The target is an HTH LytTR-type domain-containing protein from Oenococcus oeni: MKISFLSNNRLSENEVIVQVTAHDYSDNVNQLIAYIEEYKHFDQIISINVGNAIKFINQDSLVAIEVYGDELRFFSEKTAYTTRGRLYKTLEKLDRRFVQIARGTVININYLQSLEAGFSGNMTAIMKNDRKINVSRRYLINLKERLGL

The starting antibody Fv, with VH and VL each numbered sequentially: VH: EVQLLESGGGVVQPGGSLRLSCAASGFTFSTHIMNWVRQAPGRGLEWVSAIDLKDGPTYYADSVKGRFTISRDNSKNTLYLQMNSLRAEDTAVYYCAKLFSLIVKQGQLRPSTYWGQGTLVTVSS VL: DIVMTQSPLSLPVTPGEPASISCRSSQSVDLDDVFILLDWYLQKPGQSPQLLIYLASKRASGVPDRFSGSGSGTDFTLKISRVEAEDVGVYYCMQLLQLPYTFGQGTRLEIK

A model of the two together, with the target as the first chain:
């Protein structure tokens, strides 16, 4: 097994990418991935499939996840990752900081700066990276439950 | 500490123009909706105008639409109200306000609502 | 436009006694059953308005617990359990569900 470190200043300070590349997805690869996911220092890591590679992404660096057709886009502060998948399955892997705020949108509440009243009977989430996301009425209860209203 | 400081009020004749300013500090100005609210002497509060975050859309009460223009300079943390074709009924104290906003602080939502001290505009012949 | 109607408009109170102010909206100000976009303000003499209650029932930071808000839909109440001299001023309800944002007429609270 070969291990290398690559510095990438385009990543945020808390963002770490671990790429496992192998001939096939074997039992040994599965055990390695499980060990990486159980590492306490990176215990907030999730895995996603990007092409033929598995990428490990720290949940602390994720701002939002959005549905685009049959794809999910994972937004960090500086970059985005795209994978095929279902939002509800991805949400099951995430801890309690991630809240669904629309049918196709999940946010990390640690990146939520404020909730603003909209102008037409709606609520808008302002993220710390200046991203503006409308909150669907159906999902307002999720914000109340997570943020103690 | 959040502060909103209005200026530019004064006495002006009907049909005249006046520009109000509001200097903001203590919060990230460009990411918040800002409002003007007025209060005629001895009267209640009336919302006048709002501007969305950054350089977003502007909105006006029917009583001022077409005569007043709200704007912001995010590099100077300053909100403006250009008032043209002033009428006697525009006589009021004008407040710069950051209205309904729930900010996240220590994992909880807290209100972030602030009003300036107001500036008096008098329209008289 | 959502019309906000307060009663009473004038409220003389003896210190230490309770006070109650009603606010009625012409249509619901509930965004959903979760968020009720109704504020209460106090404007003390010579001052700008200050937030007392947000989301119909939540006290703003630093507001004494003698102030309480209640209600939903179209009917709202602000209660002061024991009025103190510093509570003098004009009380406004305000809806923030939709533009134009609108205020009640104000309730002037005075000490007898």
């Amino acid at each position: 097994m070969k291990i290398s470190f690559l510095s990438n200043n385009r990543l945020s300070e808390n963002e770490v990418i671990v790429q496992v590349t192998a001939h096939d997805y074997s039992d040994n690869v599965n055990q390695l991935i499980a060990y990486i996911e159980e590492y306490k220092h990176f215990d907030q890591i999730i895995s996603i499939n990007v092409g033929n590679a598995i990428k490990f992404i720290n949940q602390d660096s994720l701002v939002a996840i959005e549905v685009y057709g049959d794809e999910l886009r994972f937004f960090s502060e500086k970059t985005a990752y795209t994978t095929r998948g279902r939002l509800y399955k991805t949400l099951e892997k995430l801890d309690r900081r991630f809240v669904q705020i629309a049918r196709g949108t999940v946010i990390n509440i640690n990146y939520l700066q404020s909730l603003e009243a909209g102008f037409s009977g709606n609520m808008t989430a302002i993220m710390k990276n200046d991203r503006k996301i409308n909150v669907s009425r159906r999902y307002l209860i999720n914000l109340k439950e997570r943020l103690g209203l | 500490e959040v502060q909103l400081l209005e200026s530019g009020g004064g006495v002006v004749q009907p049909g005249g123009s006046l520009r109000l300013s509001c200097a903001a500090s203590g919060f990230t100005f460009s990411t918040h909706i800002m409002n003007w609210v007025r209060q005629a002497p001895g009267r209640g509060l009336e919302w006048v105008s709002a501007i969305d975050l950054k350089d977003g859309p502007t909105y006006y009460a029917d009583s001022v639409k077409g005569r007043f223009t709200i704007s912001r300079d995010n590099s100077k943390n300053t909100l403006y109200l250009q008032m043209n074709s002033l009428r006697a009924e525009d006589t009021a104290v004008y407040y710069c306000a950051k209205l309904f906003s729930l900010i996240v602080k220590q994992g909880q939502l807290r209100p972030s609502t602030y009003w300036g001290q107001g500036t008096l505009v008098t329209v008289s012949s | 436009d959502i019309v906000m109607t307060q009663s009473p408009l004038s409220l003389p109170v003896t210190p230490g006694e309770p006070a109650s102010i009603s606010c009625r909206s012409s249509q619901s100000v509930d965004l959903d059953d979760v968020f009720i976009l109704l504020d209460w303000y106090l404007q003390k003499p010579g001052q700008s308005p200050q937030l007392l209650i947000y989301l119909a029932s939540k006290r703003a930071s630093g507001v004494p617990d003698r102030f309480s808000g209640s209600g939903s839909g179209t009917d709202f109440t602000l209660k002061i359990s024991r009025v103190e001299a510093e509570d003098v001023g004009v009380y406004y309800c305000m809806q923030l569900l939709q533009l134009p944002y609108t205020f009640g007429q104000g309730t002037r609270l005075e000490i007898k």

All structures and effects on binding described here come from computational prediction, not from laboratory measurement.

Design 1 makes four mutations: VH H32->K, VH L53->F, VL D32->A and VL V34->A. Originally, VH H32 hydrogen-bonds to target E116, VH L53 rests on target I126 and K132, VL D32 grazes target R137 and L140, and VL V34 meets target I141 and K144. Predicted affinity is higher, and this becomes the baseline. VH K32 hydrogen-bonds to target Q113 and lies against E116, while VH F53 keeps only K132. VL A32 contacts target R137, and VL A34 fits against target L140 and I141, its backbone hydrogen-bonding to K144. The smaller side chains may let CDR-L1 settle closer, though no mutation can be credited alone.

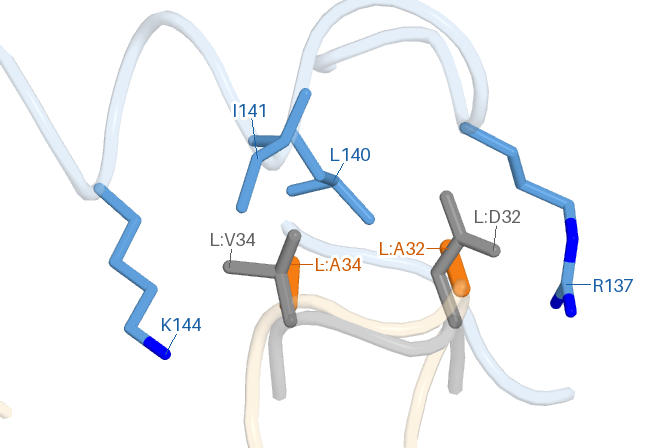
VL V34->A and VL D32->A near target R137, L140, I141 and K144, with old side chains gray, new ones orange and target residues blue. Dashes in these pictures mark polar contacts in a single prediction; a bond that most other predictions lack is treated as absent in the text.

Design 2 tries VL L31->E, replacing a leucine that lies against target G121, N122 and L140. It is predicted to bind worse than the baseline and is dropped. The glutamate forms a salt bridge with target R137, but the leucine's contacts disappear, as does that between VL A32 and R137. The charge pair probably cannot repay the lost hydrophobic packing.

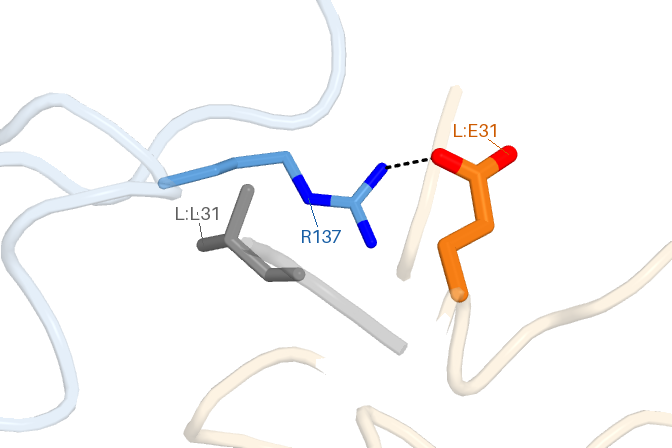
VL L31->E beside target R137, with the old binder overlaid on the new pose.

Design 3 combines VH L102->F, VH L109->Y, VL L31->Q and VL D33->L. In CDR-H3, VH L102 pairs backbone to backbone with target L115, and VH L109 touches target L147 and L149. VL L31 covers target G121, N122 and L140, while VL D33 skims target I141. Predicted affinity is far lower, so the baseline stays. The antibody cannot be placed reliably, leaving no new contacts to interpret. Crowding by the aromatic rings or the loss of nonpolar VL L31 could contribute.

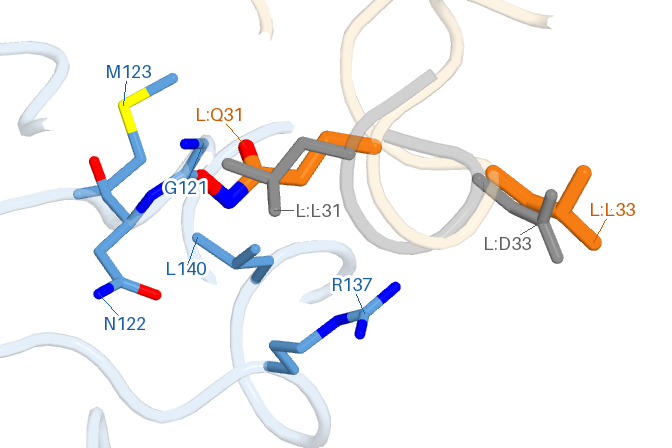
VL L31->Q and VL D33->L with target G121, N122, M123, R137 and L140.

Design 4 introduces VH S30->R, VH F100->Y, VH S101->R and VL L37->R. VH S30 has no consistent target partner, VH F100 sits against target E116, A117 and M123, VH S101 hydrogen-bonds to E116, and VL L37 brushes A117. This set is predicted to bind much worse and is discarded. Again, no dependable binding geometry emerges. Bulkier, more polar side chains may fit poorly around target E116 and A117, but the four effects cannot be separated.

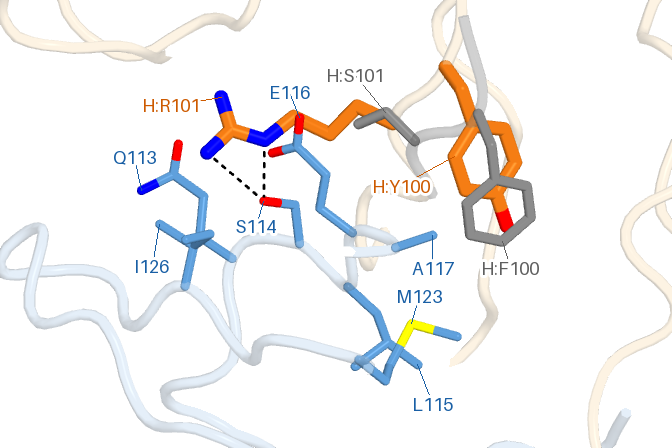
VH S101->R and VH F100->Y near target Q113 through A117, M123 and I126.

Design 5 carries VH I33->T, VH S101->G and VH V104->I. In the baseline, VH I33 touches target F119, VH S101 hydrogen-bonds to target E116, and VH V104 contacts target L112 while pairing with the backbone of Q113. The result is a higher predicted affinity, and all three mutations enter the baseline. VH T33 and I104 preserve their predecessors' contacts. VH G101 gives up the hydrogen bond, but VH K98 now forms a salt bridge with target E116, and VL L55 reaches target L149. Glycine may make room for that charge pair, and isoleucine may fill the space by L112 better, though neither is tested alone.

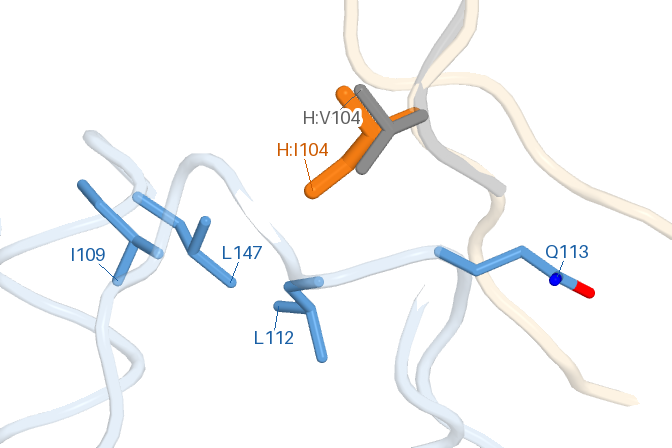
VH V104->I among target I109, L112, Q113 and L147.

Design 6 makes VH I103->L, at a CDR-H3 position in only faint contact with target Q113 and S114. Predicted affinity is essentially unchanged, and the baseline keeps isoleucine. Leucine leans more firmly on Q113, but a nonpolar contact with this polar residue probably adds little.

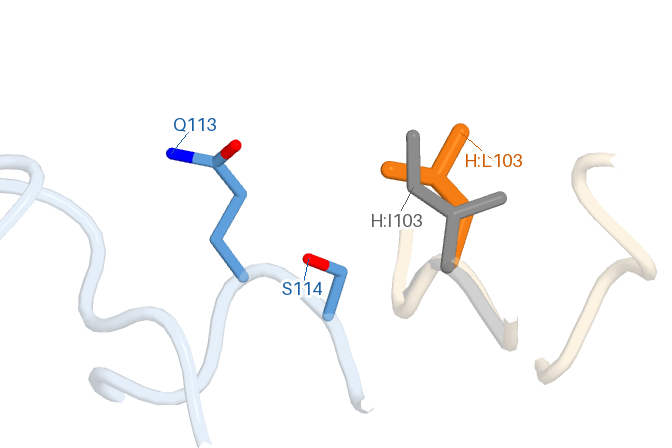
VH I103->L next to target Q113 and S114.

Design 7 tests VH T31->D in CDR-H1, where threonine rests against target K132. It is predicted to bind about as well as the baseline and is not adopted. Aspartate touches target I126 and K132 without forming a salt bridge, while VH F53 loses K132. The gain and loss may cancel.

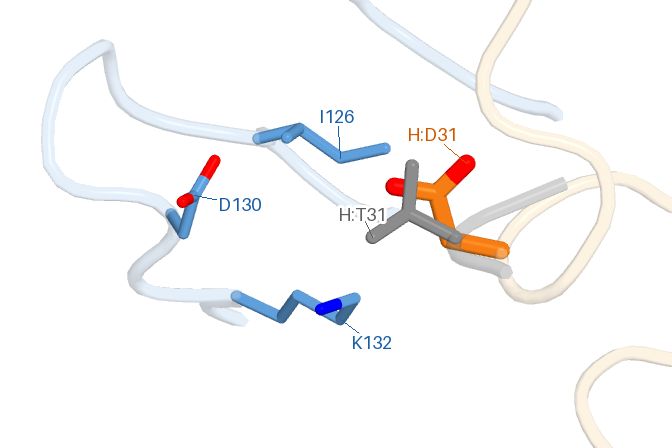
VH T31->D with target I126, D130 and K132.

Design 8 brings together VH T28->A, VH I51->V, VL L31->D and VL Y101->R. VH T28 lightly touches target Q113 and D130, and VH I51 grazes target F119. VL L31 sits against target G121, M123 and L140, and VL Y101 against F119. Predicted affinity is lower, leaving the baseline in place. The two VH positions remain peripheral. Salt bridges join VL D31 to target R137 and VH D52 to target K132, and VL R101 hydrogen-bonds to the backbone of target G118. However, the leucine's packing is gone, and F119 loses both VL Y101 and VH A50. As in design 2, trading nonpolar contact for charged interactions seems unfavorable.

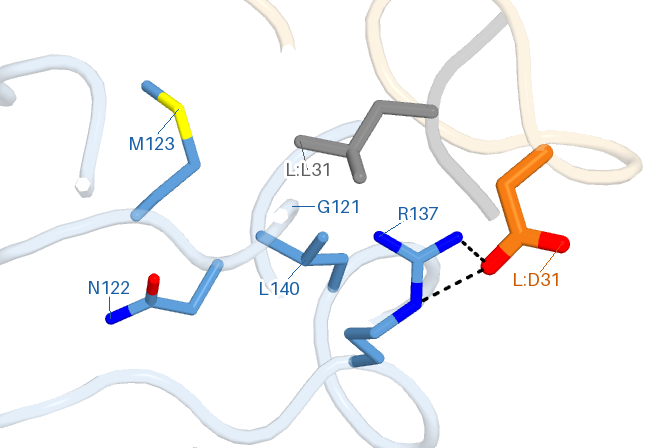
VL L31->D near target G121, N122, M123, R137 and L140.

Design 9 makes VH I103->P, replacing the isoleucine that skims target Q113 and S114. The antibody is predicted to bind far worse, and the mutation is dropped. Proline keeps the same light contacts, and the small shifts elsewhere, including VL L55 leaving target L149, do not explain so large an effect. Its ring may strain the backbone between VH L102 and I104, both of which hydrogen-bond to the target strand.

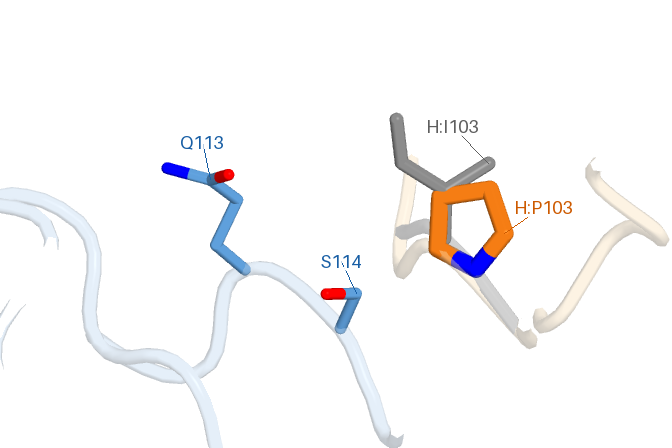
VH I103->P beside target Q113 and S114.

Design 10 tries VH L109->V, shortening a CDR-H3 side chain that touches target L149. It is predicted to bind better and becomes the baseline. Valine contacts both target L147 and L149, and VH I104 gains target S114, although VL L55 loses L149. The compact, branched side chain seems to fit this hydrophobic patch more snugly.

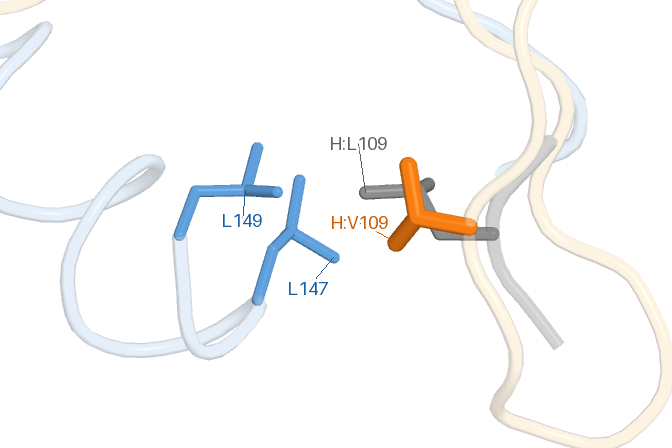
VH L109->V with target L147 and L149.

Design 11 combines VH K54->V, VH D55->R and VL D33->N. Neither CDR-H2 residue steadily engages the target, and VL D33 only brushes target I141. Predicted affinity stays about level, so none is kept. VH V54 grazes target T124, VH R55 finds no partner, VL N33 behaves like the aspartate, and VL Y101 loses target F119. The mutated positions appear too peripheral for their charges to matter much.

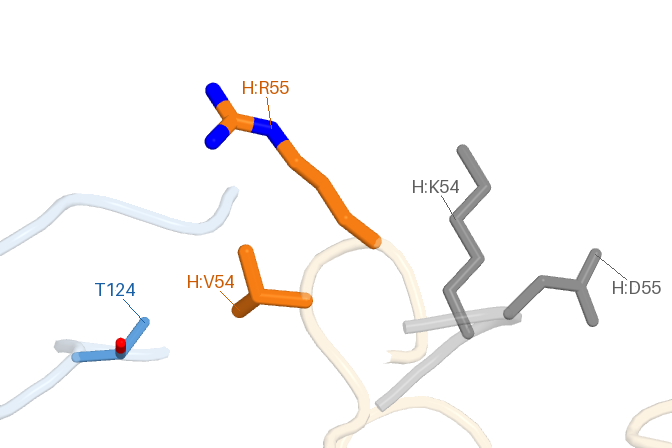
VH K54->V and VH D55->R near target T124, with the old binder overlaid on the new pose.

Design 12 introduces VH G56->N at another CDR-H2 position without a stable target contact. There is no appreciable change in predicted affinity, and the baseline stands. The asparagine also stays clear of the target. Elsewhere, VH K32 forms a salt bridge with target E116, VH F53 touches E116, and VH K54 hydrogen-bonds to target N134. The contacts do not reveal why these additions bring no benefit.

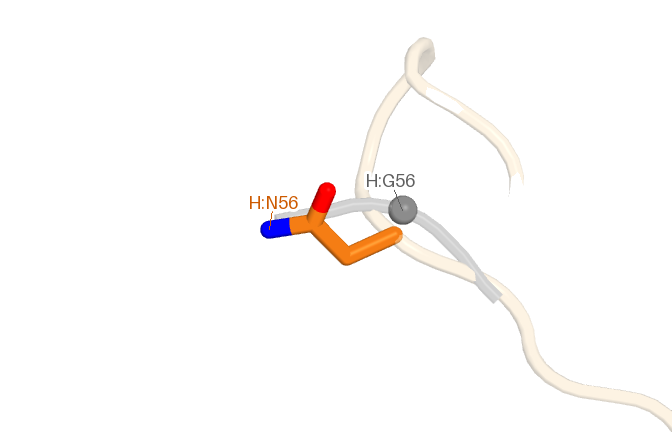
VH G56->N, with no target residue close enough to draw.

Design 13 tests VH K54->V alone, removing a lysine that has no regular partner on the target. It is predicted to bind much like the baseline, which is retained. Valine makes no lasting contact either, suggesting that this side chain contributes little.

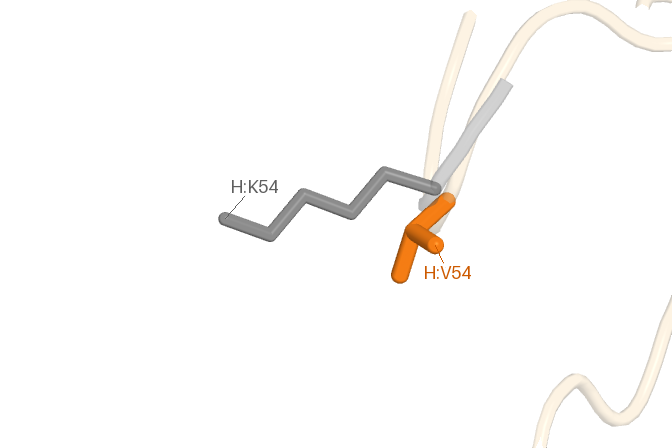
VH K54->V, with no target residue within drawing range.

Design 14 joins VH K54->V and VL D33->N with VL L99->Y. VH K54 is unengaged, VL D33 skims target I141, and VL L99 in CDR-L3 rests on target F119. Predicted affinity is about the same, and the baseline holds. VH V54 and VL N33 make only glancing contacts. The tyrosine merely brushes F119, which also loses VH T33, VH A50 and VL Y101. New contacts may compensate: VH T33 hydrogen-bonds to the backbone of target A117, VH F53 meets target E116, and VL L31 reaches target R137.

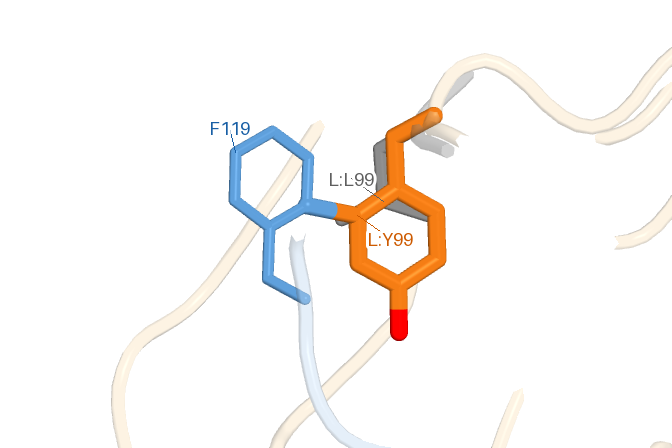
VL L99->Y beside target F119.

Design 10 is the best overall and is predicted to bind far better than the starting antibody. It carries VH H32->K, I33->T, L53->F, S101->G, V104->I and L109->V, together with VL D32->A and V34->A.

Its sequence is: VH: EVQLLESGGGVVQPGGSLRLSCAASGFTFSTKTMNWVRQAPGRGLEWVSAIDFKDGPTYYADSVKGRFTISRDNSKNTLYLQMNSLRAEDTAVYYCAKLFGLIIKQGQVRPSTYWGQGTLVTVSS VL: DIVMTQSPLSLPVTPGEPASISCRSSQSVDLADAFILLDWYLQKPGQSPQLLIYLASKRASGVPDRFSGSGSGTDFTLKISRVEAEDVGVYYCMQLLQLPYTFGQGTRLEIK

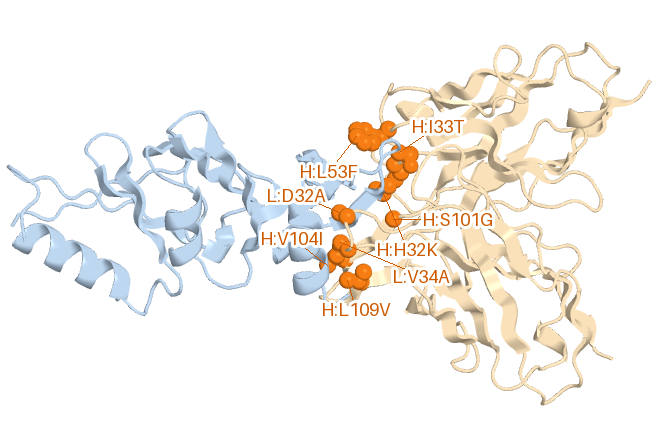
The final complex, with the target pale blue, the binder pale orange and side chains that differ from the start as orange spheres.

The predictions favor a binder that pairs its backbone with the target strand at Q113 and L115, through VH I104 and L102, and surrounds that pairing with nonpolar contacts. Branched aliphatic residues suit VH 104, against target L112, and VH 109, against target L147 and L149. VH F100 covers target A117 and M123, while VH K98 supplies a positive charge for target E116, with glycine at VH 101. Target F119 is enclosed by VH T33, A50, D52 and Y59 and by VL L99 and Y101. Around target M123 and the helix from R137 to K144, the favored combination is hydrophobic VL L31 and F35 with small residues at VL 32 and 34.

The predictions argue against proline at VH 103 and against an acid at VL 31, even one that pairs with target R137. Larger residues at VH 100, 101, 102 and 109 also look risky, although they appear only in combined mutations. The substitutions tried at VH 54 to 56 make little predicted difference.